Nanobody variants against a Bacillota antibiotic biosynthesis monooxygenase

The surface this nanobody covers is made of helical residues and neighbouring strand residues on an antibiotic biosynthesis monooxygenase from Bacillota. It mixes acidic, polar and hydrophobic side chains. All structures and binding outcomes described here are computational estimates, and none has been measured.

The target sequence, which may be one domain of the protein, is: MIKVVAKAKLKPGIAVEDYLVQARELVAETRKEEGCITYALHQDINDPSVVTMLEEWVDEEALNRHGQAEHVKRIVPGLKELRESSEINIYKEVE

The starting nanobody is: QVQLQESGGGLVQPGGSLRLSCAASGFTPGILSMSWVRQAPGEGREWVSAILNVYDITYYADSVKGRFTIARDNVKNTLYLLMDSLKSDDTAVYYCARSTSLLIRSEEGVIWGQGTQVTVSS

Folding the sequences together gives this model.
């Protein structure tokens, strides 16, 4: 199992709802993918310009297929244009 | 079988810049990461930088962070290392690698290039 935390800070002056509309479509399509366990958009409760995708994938192959998916290639470039910065970390569980 | 060919090494003065390239001569399915590793004379290999296929996430060793930039061109099937503010400690043979793992320091499923010499001489 692979967990991903994809945090983004939106550019100043961006209407956050413009980002959320596109991101929700990404969520809906990604949840249809084989091997997607969790794919959920979150917003920082104290900074509405900070949004985070919390993800779980069955394995590395599932995450790799996601990165090559049609909906990712179509939607993600537009999302990137609205971000000031981002940080993506990939985790394994520690026992 | 994929083969990796590095180029762009050479002799530079401290503070100088180089761009290394690593061209792949074929396609290997299941590659999840690409990296640069270096080896100075008489030393073991030192991991330098990596880029993941997923989201193009990049990683850098602390010794090169802020000075080196990893990039890739999927159309040319080529990996790059842009090296700025070079120091004598950066003198090494630089190897590119491709891996079937998201673990950027894993030796499992690694395809290595031939290496290119970088010499930083005051």
């Amino acid at each position: 199992m692979i967990k991903v935390v994809a945090k983004a800070k939106l550019k100043p002056g961006i209407a956050v709802e413009d980002y959320l509309v596109q991101a929700r479509e990404l969520v809906a399509e990604t949840r249809k993918e084989e091997g997607c366990i969790t794919y959920a958009l979150h917003q920082d409760i104290n900074d509405p310009s900070v949004v985070t995708m919390l993800e779980e994938w069955v394995d590395e192959e599932a995450l790799n297929r996601h990165g090559q998916a049609e909906h990712v290639k179509r939607i993600v470039p537009g999302l990137k244009e609205l971000r000031e910065s981002s940080e993506i970390n990939i985790y394994k569980e520690v026992e | 079988q994929v083969q990796l060919q590095e180029s762009g090494g050479g002799l530079v003065q401290p503070g100088g810049s180089l761009r290394l390239s690593c061209a792949a001569s074929g396609f290997t399915p299941g590659i999840l990461s690409m990296s640069w590793v270096r080896q100075a004379p008489g030393e073991g290999r030192e991991w330098v930088s990596a880029i993941l296929n997923v989201y193009d996430i990049t990683y850098y060793a602390d010794s090169v962070k802020g000075r080196f930039t990893i990039a890739r061109d999927n159309v040319k099937n080529t990996l790059y290392l842009l090296m700025d503010s070079l120091k004598s400690d950066d003198t090494a043979v630089y190897y590119c690698a491709r891996s079937t793992s998201l673990l950027i320091r894993s030796e499992e499923g690694v395809i290595w290039g031939q290496g290119t010499q970088v010499t930083v001489s005051s």

Residues are numbered sequentially along each chain, not by an antibody scheme. Every substitution is in the binder, and each mutant is compared with the parent sequence, meaning the best design up to that point. At the start, the binder's CDR1 and CDR3 loops meet the helical surface around target Glu60, while CDR2 reaches from the helix to target strand residues Ile88 and Ile90.

Thr100→Ser with Leu102→Pro, both in CDR3, is predicted to bind far worse. In the parent sequence, Leu102 rests against target Glu60 and Thr100 only grazes it. The mutant cannot be placed reliably on the target. Proline may distort the loop as well as remove leucine's contact, but the two substitutions cannot be judged separately.

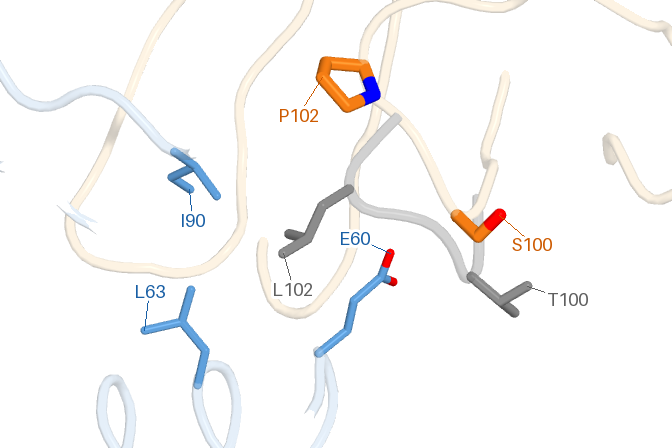
Thr100→Ser and Leu102→Pro are laid onto the parent pose near target Glu60, Leu63 and Ile90, with old side chains gray, new ones orange and target residues blue. Throughout, dashed lines are the polar contacts of just the one model drawn; a bond that most other predictions lack is treated as absent in the text.

Tyr55→Ile in CDR2 leaves predicted binding about the same. Tyrosine hydrogen-bonds to target His66 and lies against both His66 and Ile88, whereas isoleucine keeps only Ile88. New hydrogen bonds from binder Ser101 to target Asn64 and from binder Ser106 to target Glu60 may offset the loss. Tyr55 stays.

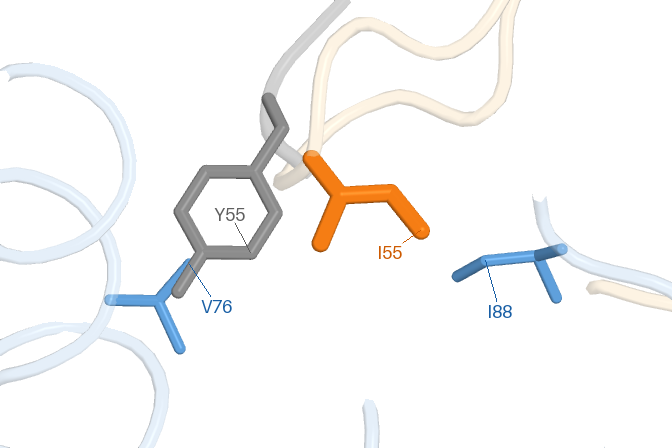
Tyr55→Ile is shown near target Val76 and Ile88, with the old binder laid onto the new pose.

Leu102→Phe is superior by the score. Where leucine meets only target Glu60, phenylalanine also reaches Leu63, and its backbone hydrogen-bonds to Glu60. Binder Tyr55 gains contact with Leu63 too. The broader ring probably covers this hydrophobic part of the helix more fully, and Phe102 is carried forward.

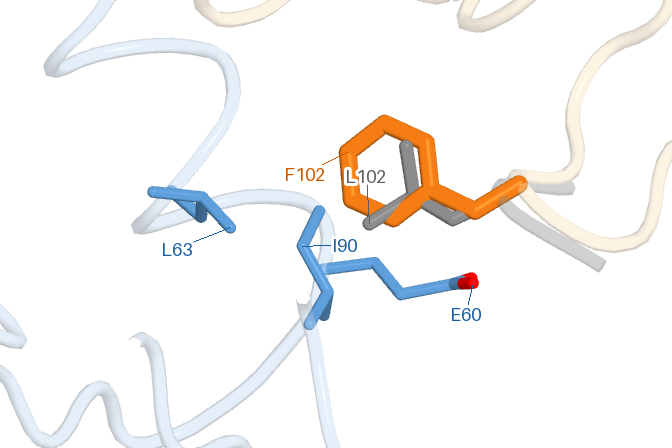
Leu102→Phe appears with target Glu60, Leu63 and Ile90.

Pro29→Asp and Leu32→Phe together in CDR1 give a mutant that is predicted to bind better. Position 29 has no consistent target contact with either residue. Phe32 keeps leucine's contacts with target Glu60 and Asn64 and adds Glu61. Elsewhere, the backbone of binder Asn53 gains a hydrogen bond to target Gln68, binder Ser101 gains one to Glu60, and binder Tyr55 loses touch with target Val4. Wider coverage of the helix is a plausible reason, though Asp29 could contribute indirectly. Both substitutions enter the parent sequence.

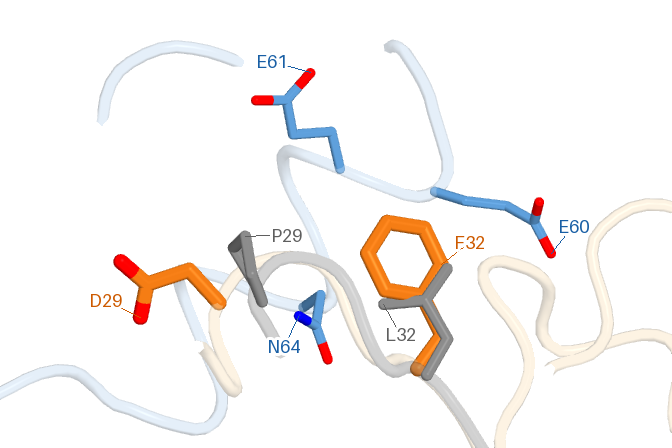
Pro29→Asp and Leu32→Phe are shown with target Glu60, Glu61 and Asn64.

With Phe32→Gln, the nanobody is less likely to bind, by the model. Glutamine holds on to target Asn64 but gives up Glu60 and Glu61, and the backbone bond from binder Asn53 to target Gln68 disappears. This suggests that spanning both glutamates is useful, and Phe32 remains.

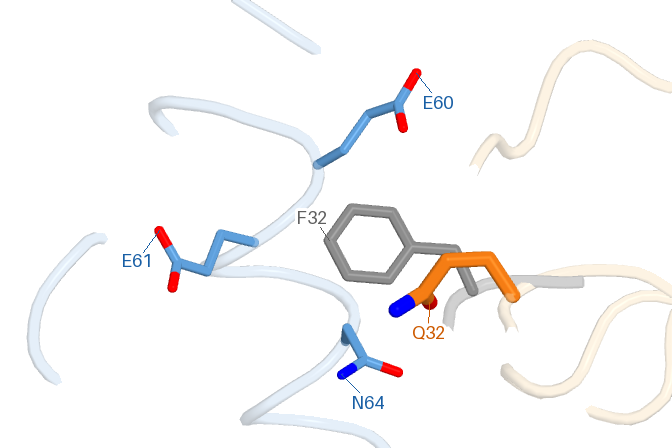
Phe32→Gln appears beside target Glu60, Glu61 and Asn64.

Phe102→His is far inferior by the score. Histidine retains the backbone bond to target Glu60 and the contacts phenylalanine now makes with Glu60, Leu63 and Asn64, and it even adds a hydrogen bond to Glu60. Binder Asn53 loses its backbone bond to target Gln68, but the contacts hardly explain so large a drop. A smaller, more polar ring may be a poor cover for Leu63. Phe102 stays.

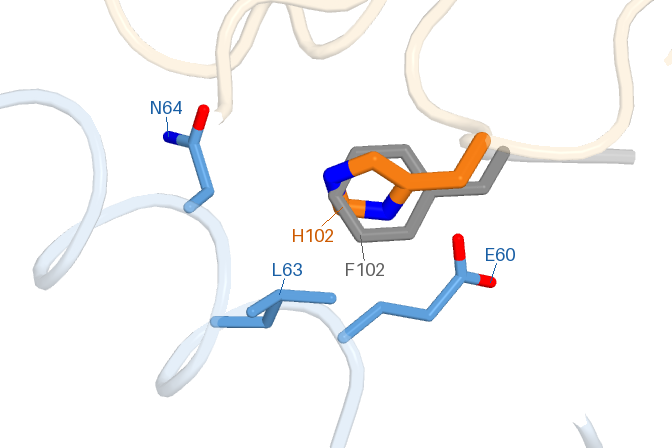
Phe102→His is drawn with target Glu60, Leu63 and Asn64.

Phe32→Lys is predicted to bind about as well as the parent sequence and is not adopted. Lysine spans target Glu60, Glu61 and Asn64 as the ring does, and it forms a salt bridge with Glu61. Reach therefore seems to matter more here than aromatic character. The backbone bond between binder Asn53 and target Gln68 is lost again, so that loss alone need not weaken a prediction.

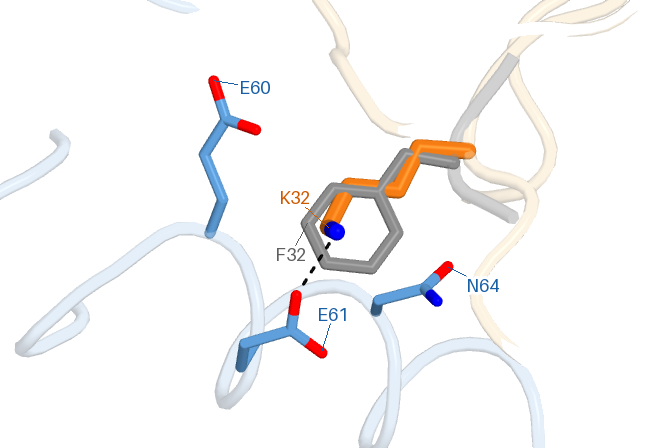
Phe32→Lys is shown beside target Glu60, Glu61 and Asn64.

Leu52→Asn in CDR2 makes binding far less likely, by the model. Leucine only brushes target Ile90, yet the mutant has no dependable position on the target. Direct contacts do not account for this. Leu52, which is retained, may support the shape of its loop in a way that a polar side chain cannot.

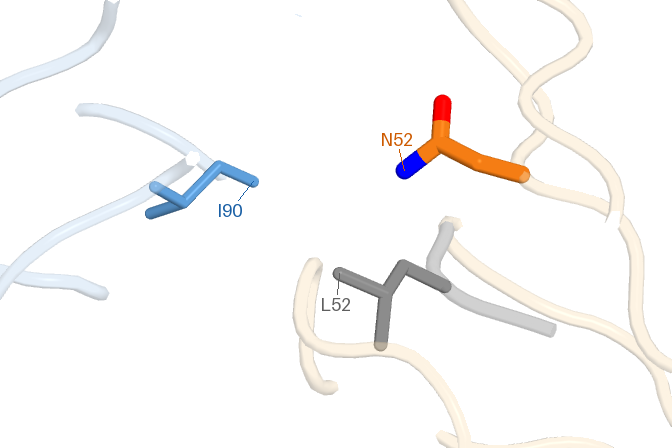
Leu52→Asn appears with target Ile90.

Val54→Ile, in the same loop, comes out about level by the score. The longer side chain keeps target Leu63 and adds Gly67. Binder Tyr55 gains target Val4 but loses its contact with target Glu55 and its hydrogen bond to His66, while binder Asn53 loses its backbone bond to Gln68. The gains and losses may cancel, and Val54 stays.

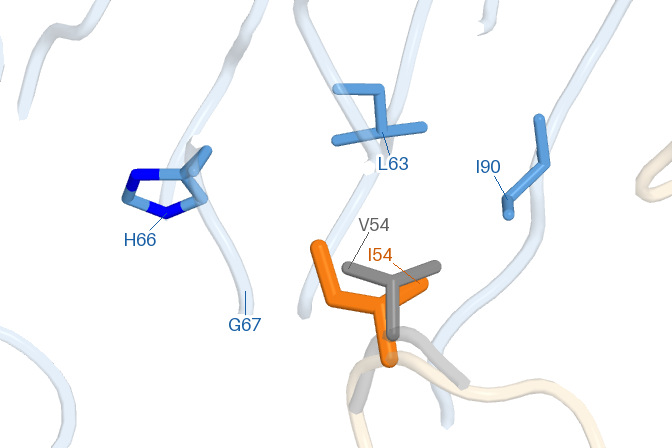
Val54→Ile is drawn with target Leu63, His66, Gly67 and Ile90.

Ile31→Trp in CDR1 is predicted to bind better. Isoleucine scarcely reaches target Asn64, whereas Trp31 hydrogen-bonds to it through the backbone. Binder Asn53 also gains a hydrogen bond to target Gln68. Since the indole ring has no steady packing partner on the target, it may act by settling the loops against these amide side chains. Trp31 joins the parent sequence.

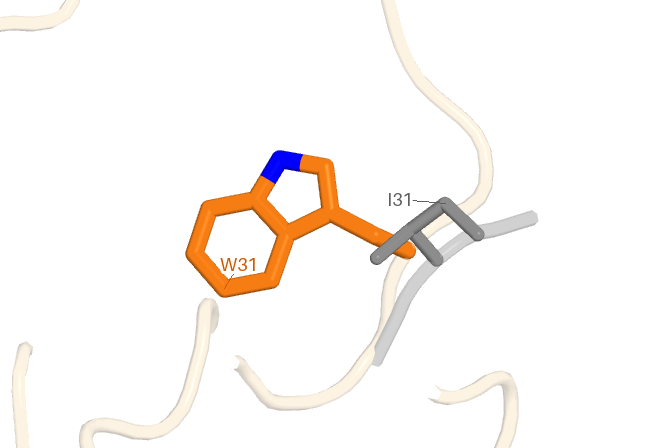
Ile31→Trp is shown with no target residue close enough to draw.

Leu103→Asp in CDR3 makes little difference to predicted binding. Either residue only skims target Glu60, which probably explains why even a negative charge is tolerated. The parent sequence keeps Leu103.

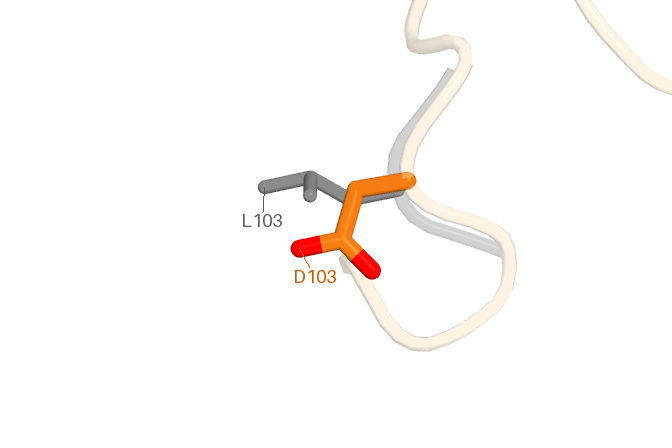
Leu103→Asp appears with no target residue in drawing range.

The CDR2 mutant Ile57→Glu is predicted to bind far worse. Isoleucine lies across target Ile88 and Ile90. Glutamate keeps Ile88 and hydrogen-bonds to its backbone, but leaves Ile90. Binder Tyr55 also shifts, trading its packing against target Glu55 for Val72, Val76 and a hydrogen bond to Tyr39. The likely cost is a charge held against hydrophobic strand residues, partly shielded from water. Ile57 remains.

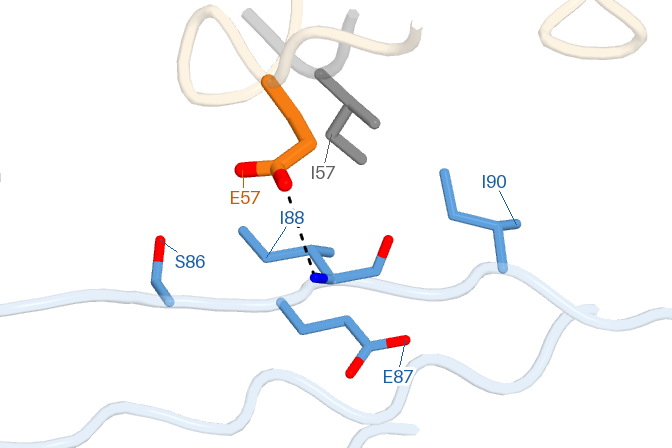
Ile57→Glu is shown with target Ser86, Glu87, Ile88 and Ile90.

Combining Tyr55→Leu with Ile57→Tyr is far inferior by the score. In the parent sequence, Tyr55 hydrogen-bonds to target Glu55 and His66 while Ile57 covers Ile88 and Ile90. The mutant yields no trustworthy arrangement of the complex and is set aside. Leucine cannot make those side-chain bonds, and tyrosine may crowd the strand, but either substitution or both could be responsible.

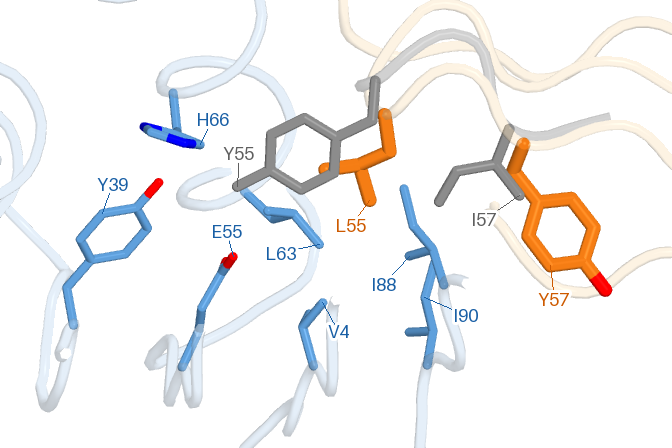
Tyr55→Leu and Ile57→Tyr appear among target residues including Glu55, His66, Ile88 and Ile90.

With Thr100→Gln, binding is about as likely as before, by the model. Both side chains make only marginal contact with target Glu60, so the longer one appears to find nothing more to hold. Thr100 stays.

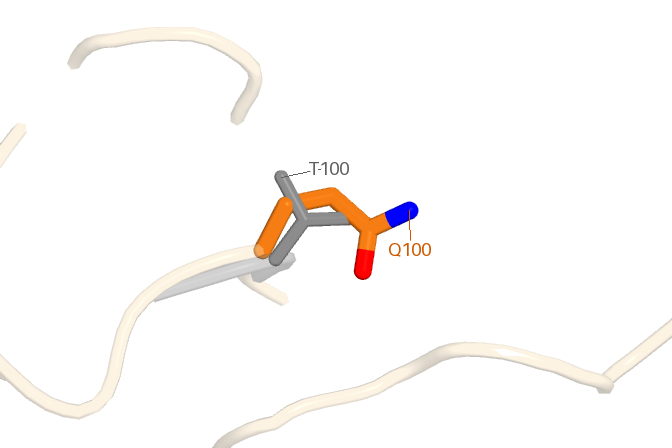
Thr100→Gln is shown with no target residue near enough to include.

Phe102→Gly is predicted to bind far worse and is not kept. The backbone bond to target Glu60 survives, but packing against Glu60, Leu63 and Asn64 vanishes with the ring. Binder Phe32 also loses target Glu61, and binder Tyr55 no longer rests against target Glu55. The ring seems to supply both its own contact surface and support for the other loops' placement.

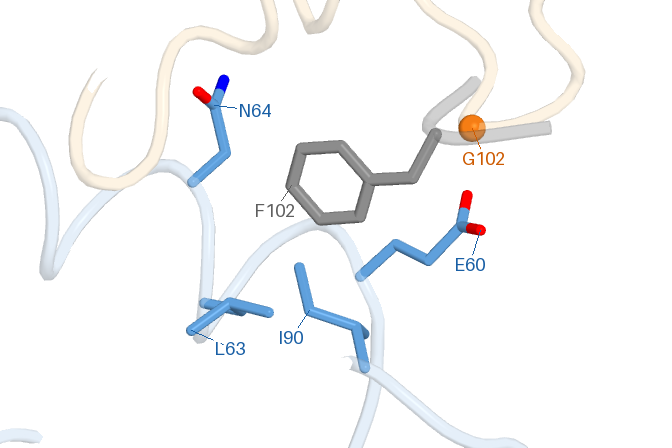
Phe102→Gly is drawn with target Glu60, Leu63, Asn64 and Ile90.

A mutant carrying Asn53→Thr and Tyr55→Arg is far less likely to bind, by the model. Asn53 hydrogen-bonds to target Asn64 and Gln68, while threonine merely grazes Asn64. Arg55 forms a salt bridge with target Glu55 and keeps the His66 bond and Ile88 contact, but lacks tyrosine's packing against Glu55 and His66. Binder Trp31 loses its bond to Asn64, and binder Phe102 exchanges Asn64 for target Ile90. The disruption around Asn64 may outweigh the new charge pair, although neither substitution is tested alone. Neither is carried forward.

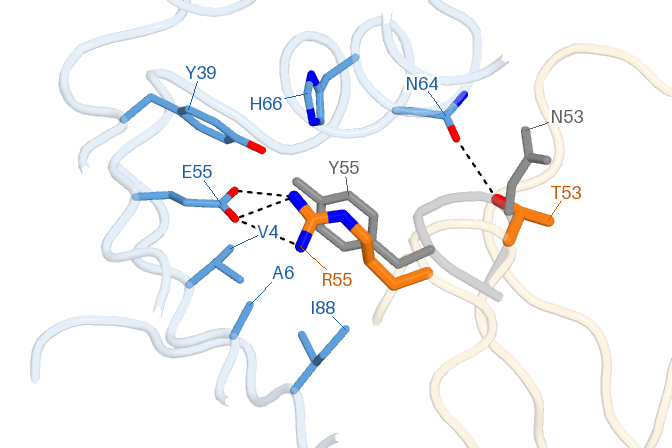
Asn53→Thr and Tyr55→Arg appear among target residues including Glu55, Asn64, His66 and Ile88.

Ile57→Pro is roughly equal to the parent sequence by the score and does not replace it. Proline keeps target Ile88 and loses Ile90. Binder Tyr55 gains contact with target Val72, a hydrogen bond to Tyr39 and a backbone hydrogen bond to Lys80, which may compensate. Because proline and glutamate both give up Ile90, glutamate's charge is the more plausible cause of its poor result.

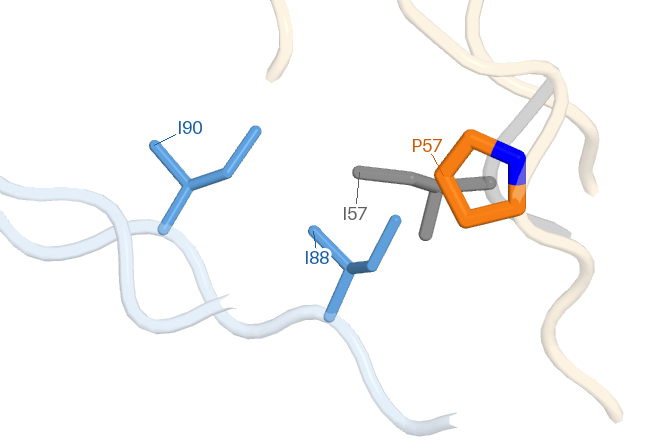
Ile57→Pro is shown beside target Ile88 and Ile90.

The best design overall carries Pro29→Asp, Ile31→Trp, Leu32→Phe and Leu102→Phe. It is predicted to bind far better than the starting nanobody, with moderate confidence in the modelled interface.

Its sequence is: QVQLQESGGGLVQPGGSLRLSCAASGFTDGWFSMSWVRQAPGEGREWVSAILNVYDITYYADSVKGRFTIARDNVKNTLYLLMDSLKSDDTAVYYCARSTSFLIRSEEGVIWGQGTQVTVSS

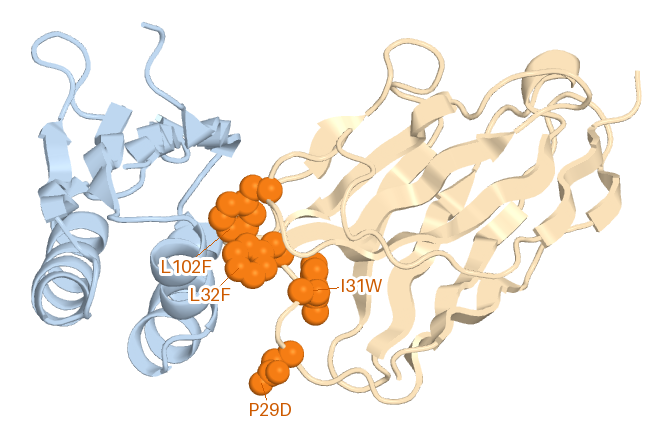
The whole final complex shows the target in pale blue and the binder in pale orange, with side chains that differ from the start as orange spheres.

On the target's helical surface, the predictions favor a large nonpolar ring at binder position 102, covering target Glu60, Leu63 and Asn64. Phenylalanine ranks above leucine there and far above histidine or glycine. Binder position 32 suits a side chain that spans target Glu60, Glu61 and Asn64, as phenylalanine and lysine both do. The favored design also has Trp31 and Asn53 supplying hydrogen bonds around target Asn64 and Gln68, and Val54 over target Leu63 and Gly67, where isoleucine serves about as well.

Toward the strands, the predictions favor keeping binder Leu52 and a nonpolar residue at position 57, either isoleucine or proline, against target Ile88. Binder Tyr55 links target Glu55, His66 and Ile88, although isoleucine is tolerated there in the starting design. The peripheral binder positions 100 and 103 accept glutamine and aspartate respectively, without gain. The substitutions to avoid are asparagine at 52, glutamate at 57, glutamine at 32 and histidine or glycine at 102, along with the pairs Ser100 with Pro102, Leu55 with Tyr57, and Thr53 with Arg55. In these models, an added hydrogen bond or salt bridge does not reliably make up for lost nonpolar coverage.